# Mutating a minibinder against an AlkZ-like DNA glycosylase

The target is a DNA glycosylase AlkZ-like family protein from unclassified *Streptomyces*.

Target sequence: MALQAQQPASPYLALWNRLADFDPAGLDAAFTDHAVVKATLMRLTLHAVHAEDHAVFREAMHPVIRASRLGSRFTASGLTAEDAEKLVPGLLEFADRPRTTAECEAWLGERLGARPAPGAWWGLRQFTPLLHAPTAPPWSFGHRPSYIAPRTGPPR

Starting binder sequence: SQEDLQREKQLIIRLIELAIEYKEKGASIKLGEEVLDALIELSNLGAPFGAEEYAQEAEAIVDAKSEEGVAKFMNKFLRSENFKAYLERVMNH

The structures and effects described here were computed from models of the interface, not measured by experiment.

## 1. I40M/N44D

Both mutations sit on the binder's second helix. Ile40 packed against the target's Arg73, Pro118 and Trp122. Asn44 made a backbone hydrogen bond to Thr101, and its side chain bonded to the backbone of Pro118 and to Arg125 while resting on Trp121 and Trp122.

Against the target, the I40M/N44D variant was predicted to perform far worse than the running best, which remained the starting design. The model gave no reliable placement for the mutant, so its contacts can't be compared. One possible cause is the negative charge that aspartate brings where a neutral amide had sat.

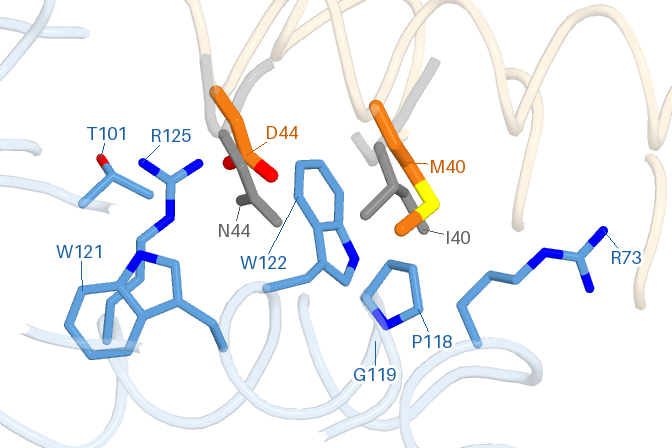
Close-up of I40M/N44D, with old side chains in gray, new ones in orange and target residues, including Arg73, Thr101, Trp121, Trp122 and Arg125, in blue. The close-ups each come from a single predicted structure, whose polar contacts are dashed; only those that persist from model to model count as bonds in the text.

## 2. S43A/Q56N

Ser43, on helix 2, hydrogen-bonded to the target's Arg125. Gln56, on helix 3, bonded through its side chain to the backbone of target Leu44 and packed on Leu44 and Arg69.

The predicted verdict for S43A/Q56N was stabilizing for binding, so both mutations were carried forward. Ala43 now packed on the target's Trp122. Asn56 kept its bond to Leu44 and added one to Arg69, which also gained a salt bridge with the binder's Glu59. In exchange, Glu59 let go of Arg73, and Glu53 lost its hydrogen bond to Gln6. A small nonpolar side chain beside a tryptophan may be part of the benefit, though the two mutations can't be separated.

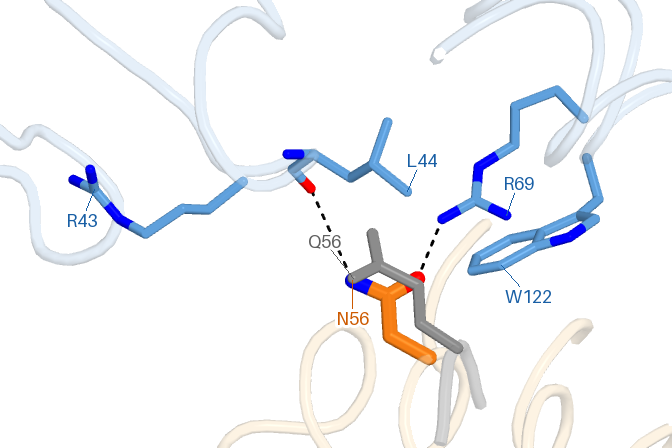
Close-up of Q56N, with target residues Arg43, Leu44, Arg69 and Trp122.

## 3. E33F/L36Q

These two positions on helix 2 both faced the target's Arg73: Glu33 through a salt bridge, Leu36 by packing.

As a variant of the running best, E33F/L36Q was predicted to be a much weaker binder of the target, and it was set aside. No dependable pose emerged, so the new contacts are unknown. Phenylalanine does remove a negative charge that had been paired with an arginine, which probably did not help.

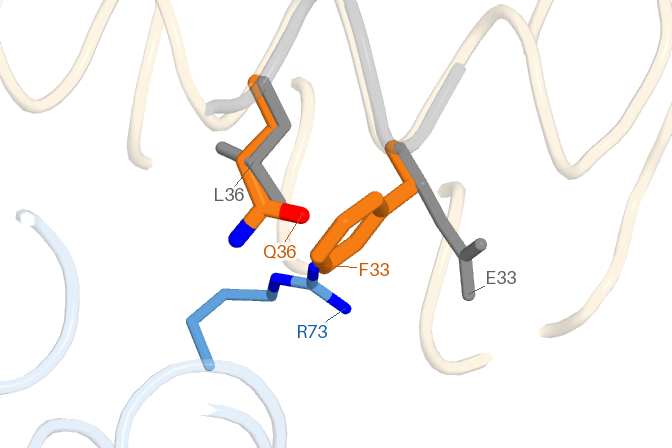
Close-up of E33F/L36Q laid onto the running best's pose, with target residue Arg73.

## 4. N56L/E68A

Position 56 came up again. Asn56 held the backbone of target Leu44 and the side chain of Arg69 by hydrogen bonds. Glu68, on helix 4, had no lasting contact with the target.

N56L/E68A was predicted to make binding stronger, and it became the new running best. Leu56 gave up both hydrogen bonds and packed on the target's Trp122 instead. Nearby, Glu59 regained its packing on Arg73 and formed a hydrogen bond to Trp122. Ala68 touched nothing on the target, just like its predecessor. The likeliest reason for the gain is the match between a nonpolar leucine and a large aromatic ring.

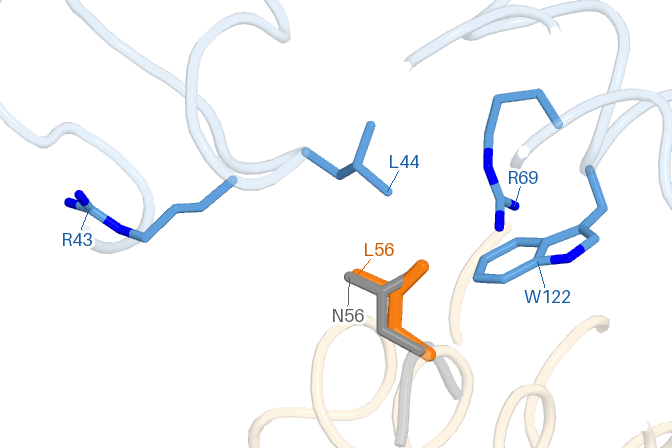
Close-up of N56L, with target residues Arg43, Leu44, Arg69 and Trp122.

## 5. E53K/E59D

Both residues are on helix 3. Glu53 packed on the target's Gln6. Glu59 formed a salt bridge with Arg69, packed on Arg73 and Trp122, and hydrogen-bonded to Trp122.

Predicted binding after E53K/E59D was worse than that of the running best, which was kept. Lys53 found no stable partner. Asp59 made only slight contact with Ser68, Ser72, Arg73 and Trp122, and the salt bridge was gone. Aspartate has the same charge as glutamate but is shorter, so it may simply not reach as well.

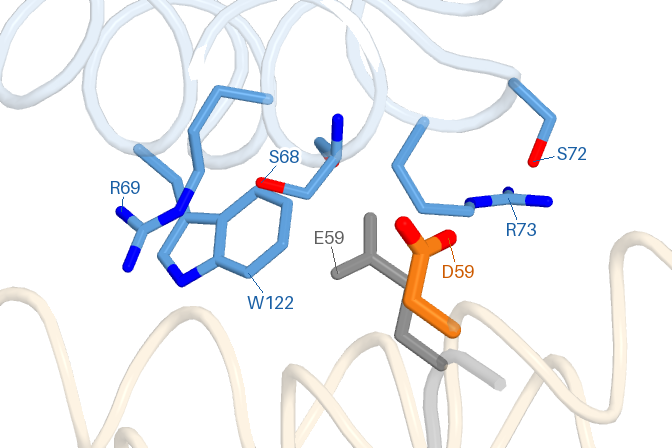
Close-up of E59D, with target residues Ser68, Arg69, Ser72, Arg73 and Trp122.

## 6. I40Q/L45G

Ile40 still packed on the target's Arg73, Pro118 and Trp122. Leu45, further along helix 2, made a hydrogen bond from its backbone to Arg144.

With I40Q/L45G applied, contact with the target was expected to weaken greatly, and the running best stood. The mutant had no trustworthy pose. Putting a polar glutamine in a nonpolar packing position is a plausible cost, but the glycine may have contributed too.

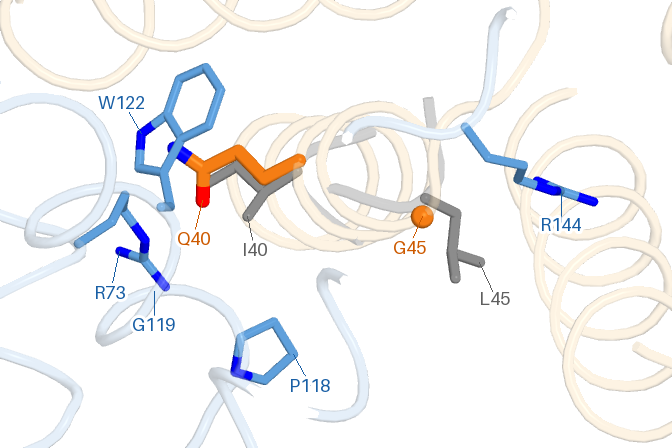
Close-up of I40Q/L45G laid onto the running best's pose, with target residues Arg73, Pro118, Trp122 and Arg144.

## 7. E8K/E41Q

Glu8, on the binder's first helix, formed a salt bridge with the target's Arg144. Glu41, on helix 2, packed on Pro118.

Against the target, the E8K/E41Q variant was predicted to perform far worse than the running best, so neither mutation was kept. Gln41 still packed on Pro118, but Lys8 only grazed His143. The disturbance spread: Leu45 lost its backbone bond to Arg144, and Pro48 lost its packing on His143. A few new contacts elsewhere did not make up for this. Lysine places a positive charge near a positive arginine, which is the likely problem.

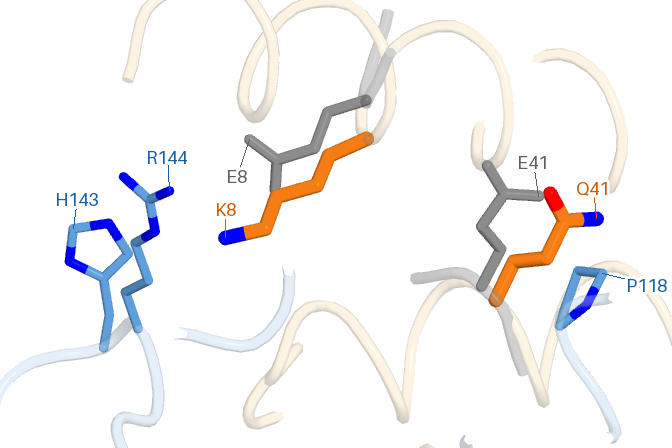
Close-up of E8K/E41Q, with target residues Pro118, His143 and Arg144.

## 8. L45F/L56Q

Leu45 contributed its backbone hydrogen bond to the target's Arg144, and Leu56 packed on Trp122.

The predicted verdict for L45F/L56Q was destabilizing for binding, and the running best was unchanged. Phe45 kept the backbone bond. Gln56 still packed on Trp122, and added packing on Arg69 and a hydrogen bond to the backbone of Leu44. The contacts alone therefore don't explain the loss. Polar glutamine may suit the tryptophan less well than leucine does.

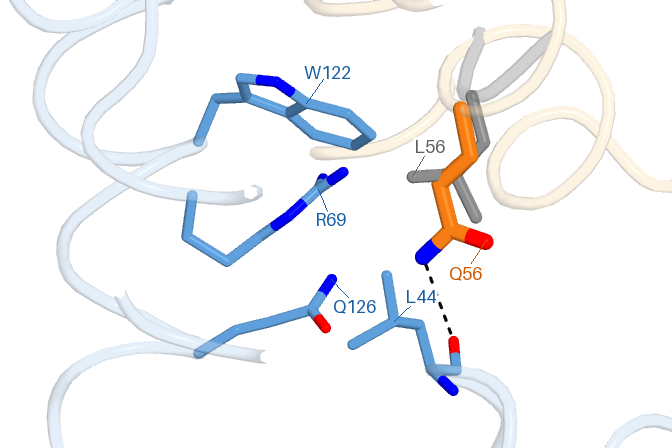
Close-up of L56Q, with target residues Leu44, Arg69, Trp122 and Gln126.

## 9. A55R/E59K

Ala55 packed on the target's Trp122 from helix 3. One turn on, Glu59 had its salt bridge with Arg69 and its contacts with Arg73 and Trp122.

As a variant of the running best, A55R/E59K was predicted to be a much weaker binder of the target, and it was dropped. The model could not place it with confidence. Two new positive charges close to the target's arginines would be expected to repel them.

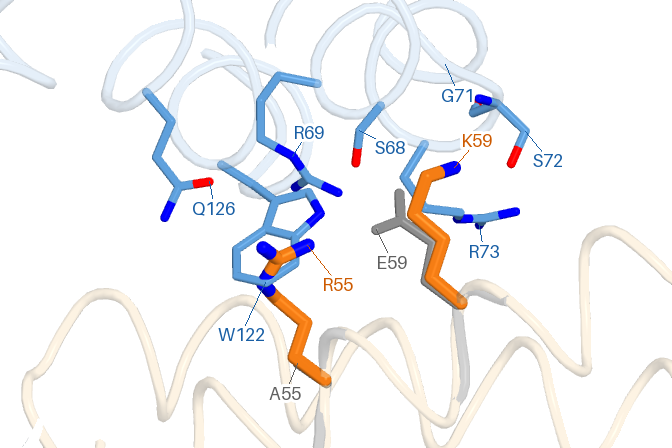
Close-up of A55R/E59K laid onto the running best's pose, with target residues including Arg69, Arg73, Trp122 and Gln126.

## 10. A43G/E59F

Ala43 packed on the target's Trp122, while Glu59 engaged Arg69, Arg73 and Trp122 as before.

A43G/E59F was predicted to make binding much weaker, leaving the running best in place. Again there was no reliable pose to inspect. Phenylalanine could in principle stack on an aromatic residue, but it can't form a salt bridge with Arg69, and that loss may matter more.

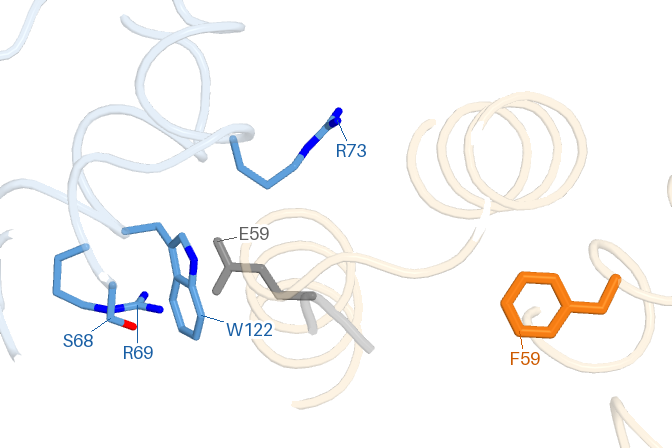
Close-up of E59F laid onto the running best's pose, with target residues Ser68, Arg69, Arg73 and Trp122.

## 11. N44D/K76E

N44D returned with a different partner. Asn44 now bonded to the target's Thr101 through its backbone and to Arg125 and the backbone of Pro118 through its side chain, and it packed on Trp121. Lys76, on helix 4, had no steady contact.

Predicted binding after N44D/K76E was far worse than that of the running best, which was retained. Asp44 kept the Thr101 bond and the Trp121 packing, and gained a salt bridge with Arg125. But it lost the bond to Pro118 and sat near the target's Glu105, another negative charge. That repulsion is a reasonable suspect. Glu76 remained without a contact.

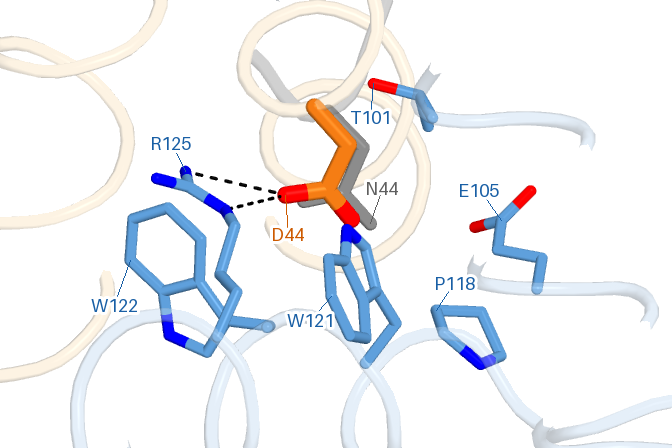
Close-up of N44D, with target residues Thr101, Glu105, Pro118, Trp121 and Arg125.

## 12. E33Q/E53D

Glu33 now made only slight contact with the target's Arg73, and Glu53 packed on Gln6.

With E33Q/E53D applied, contact with the target was expected to weaken, so the running best held. Gln33 touched Arg73 as lightly as before, while Asp53 lost Gln6. Elsewhere, Leu45 lost its backbone bond to Arg144, and Glu59 exchanged its hydrogen bond to Trp122 for contacts with Gly71 and Ser72. Aspartate's shorter side chain may explain the gap at Gln6.

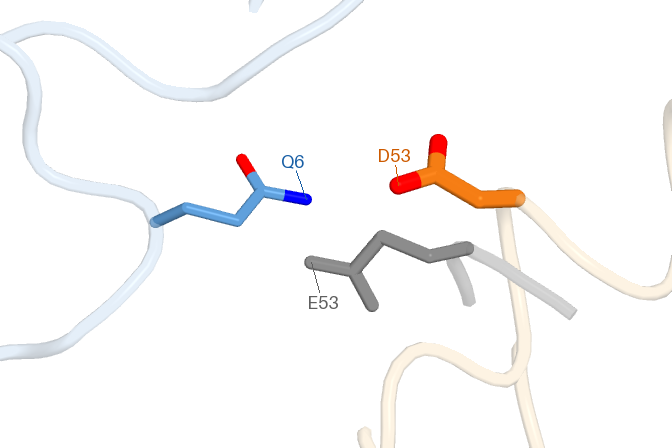
Close-up of E53D, with target residue Gln6.

## 13. A43G/E52V

Ala43 packed on the target's Trp122. Glu52, on helix 3, packed there too, and also formed a salt bridge with Arg125 and a hydrogen bond to Gln126.

Against the target, the A43G/E52V variant was predicted to perform far worse than the running best, and it was discarded. Gly43 made no steady contact. Val52 kept its packing on Trp122 but lost both polar partners, and Asn44 lost its bond to Arg125. Losing the negative charge opposite Arg125 is a likely contributor.

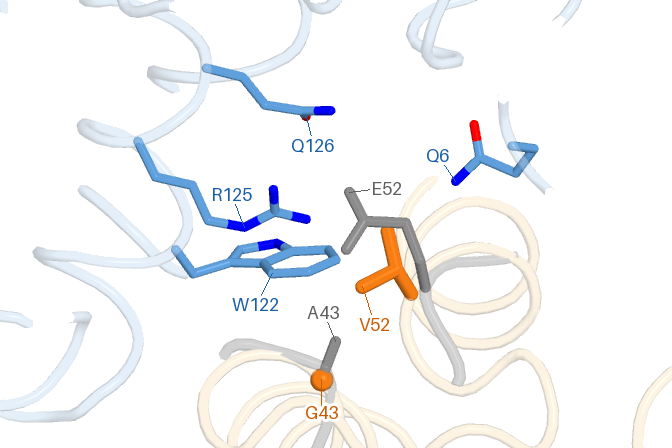
Close-up of A43G/E52V, with target residues Gln6, Trp122, Arg125 and Gln126.

## 14. I40V/E53N

Ile40 packed on the target's Arg73, Pro118 and Trp122, and Glu53 on Gln6.

The predicted verdict for I40V/E53N was neutral for binding. The running best was not replaced. Val40 packed on the same three residues, and Asn53 lightly touched Gln6, Leu44 and Thr45. Valine is nonpolar like isoleucine and only slightly smaller, which probably explains why so little changed.

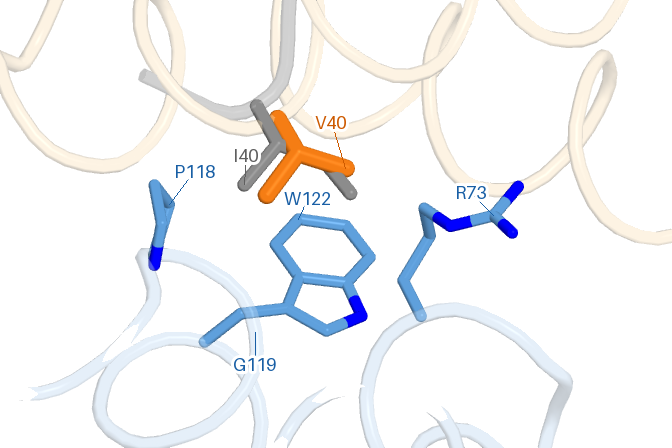
Close-up of I40V, with target residues Arg73, Pro118, Gly119 and Trp122.

## 15. E52P/E59N

Glu52 held the target's Arg125, Gln126 and Trp122. Glu59 held Arg69, Arg73 and Trp122.

As a variant of the running best, E52P/E59N was predicted to be a much weaker binder of the target, and it went no further. No confident placement was available. Both mutations remove a negative charge that had been paired with a target arginine, which fits the result.

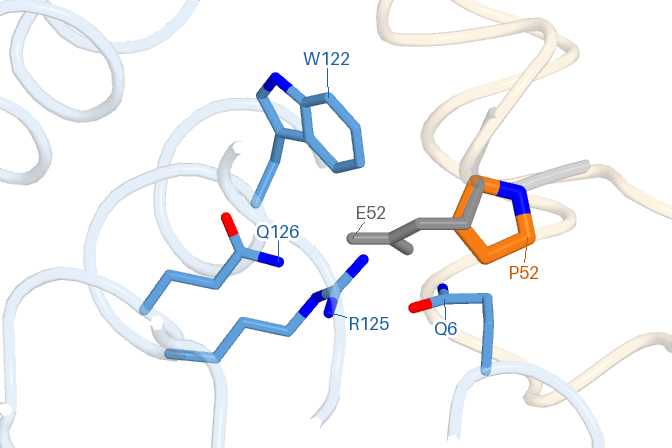
Close-up of E52P laid onto the running best's pose, with target residues Gln6, Trp122, Arg125 and Gln126.

## 16. D4N/E53Y

Asp4, on helix 1, only brushed the target's Arg144, and Glu53 packed on Gln6.

D4N/E53Y was predicted to make binding much weaker, and the running best stayed. With no dependable pose, and only modest contacts beforehand, the size of the drop is hard to explain. Tyrosine's bulk at position 53 is one possibility.

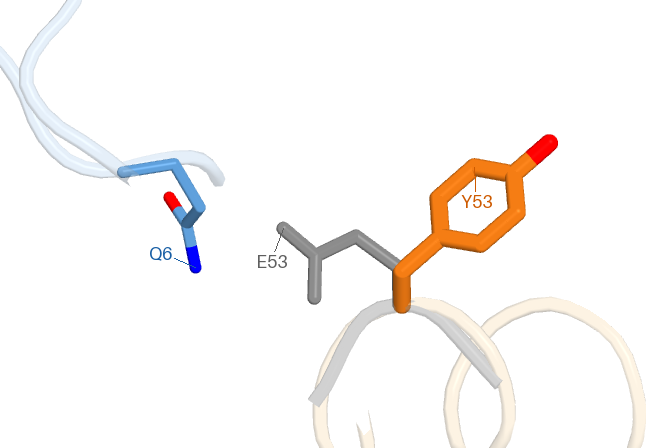
Close-up of E53Y laid onto the running best's pose, with target residue Gln6.

## 17. E8Q/A43S

Glu8 formed its salt bridge with the target's Arg144, and Ala43 packed on Trp122. A43S restores the starting residue.

Predicted binding after E8Q/A43S was far worse than that of the running best, so both mutations were rejected. Ser43 packed on Trp122 and regained a hydrogen bond to Arg125, yet Gln8 had no steady partner and Leu45 lost its backbone bond to Arg144. The missing charge at position 8 is a plausible cause.

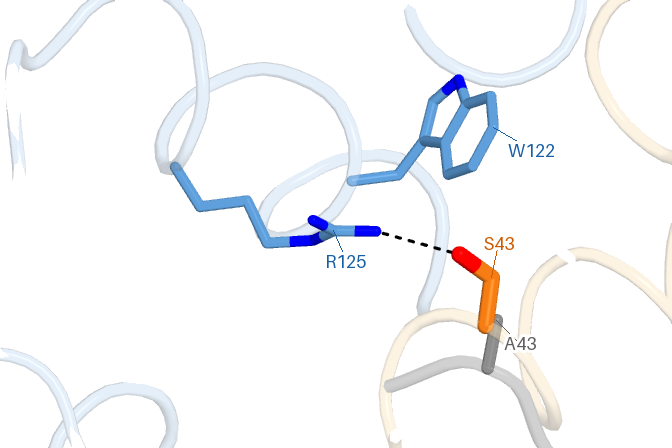
Close-up of A43S, with target residues Trp122 and Arg125.

## 18. L36E/E59Y

Leu36 packed on the target's Arg73, and Glu59 made its usual contacts with Arg69, Arg73 and Trp122.

With L36E/E59Y applied, contact with the target was expected to weaken greatly, and the running best was kept. Glu36 actually gained a salt bridge with Arg73. Tyr59 still packed on Arg73 and Trp122 but lost the salt bridge with Arg69, and Ala43 came away from Trp122. The lost charge pairing at Arg69 may have outweighed the new one.

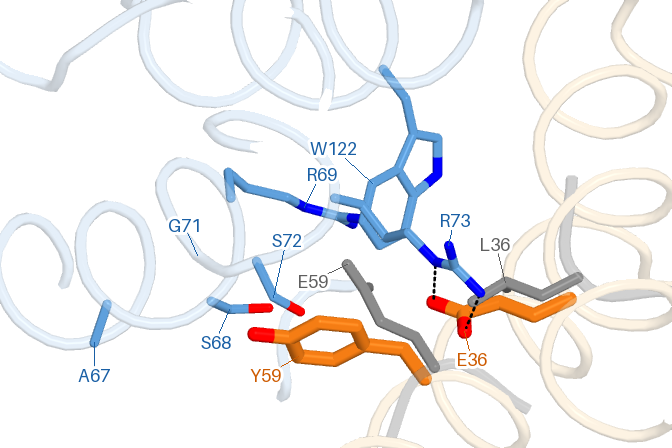
Close-up of L36E/E59Y, with target residues including Arg69, Ser72, Arg73 and Trp122.

## The final design

The best design overall was the one reached with N56L/E68A. It differs from the start by S43A, Q56L and E68A, and was predicted to bind far better than the starting design.

Final binder sequence: SQEDLQREKQLIIRLIELAIEYKEKGASIKLGEEVLDALIELANLGAPFGAEEYALEAEAIVDAKSEAGVAKFMNKFLRSENFKAYLERVMNH

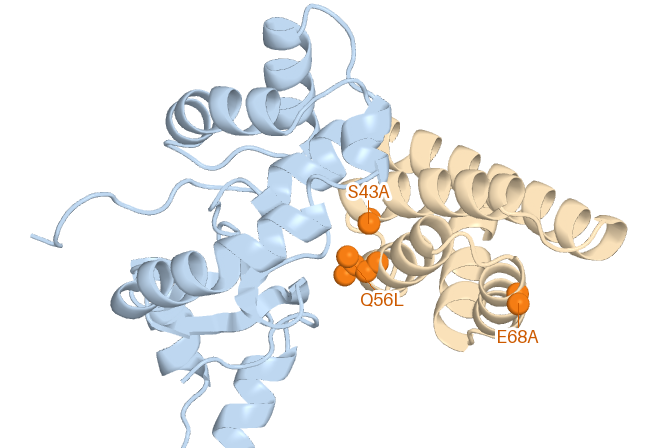
The whole final complex, with the target in pale blue, the binder in pale orange and the side chains that differ from the start as orange spheres.

## What this target wants from a binder

The predictions favor a binder that combines nonpolar packing around the target's Trp122 with negative charges facing its arginines.

Around Trp122, position 56 gives the clearest lesson: leucine came out ahead of asparagine, and a return to polar glutamine fell behind, though each change had a partner. Position 40 favors a nonpolar side chain. Valine did about as well as isoleucine, while the mutant with glutamine fared far worse. Alanine looks best at 43, where the mutants with glycine or serine lost ground.

For the arginines, the predictions favor glutamate at 8 for Arg144, at 52 for Arg125 and at 59 for Arg69. Every replacement at these positions came with a worse prediction, including the shorter aspartate at 59. All were tested in pairs, so the evidence is consistent rather than conclusive. More negative charge isn't always better, however: Asn44 is best left neutral, since both mutants with aspartate there did far worse, and the target's Glu105 is close by.

Position 53 is less clear. Asparagine was tolerated alongside I40V, while the mutants with lysine, aspartate or tyrosine did worse.

The things to avoid are positive charge facing the arginines, polar side chains in the packing around Trp122, and judging a mutation by its number of contacts alone. Several mutants gained contacts and were still predicted to bind less well.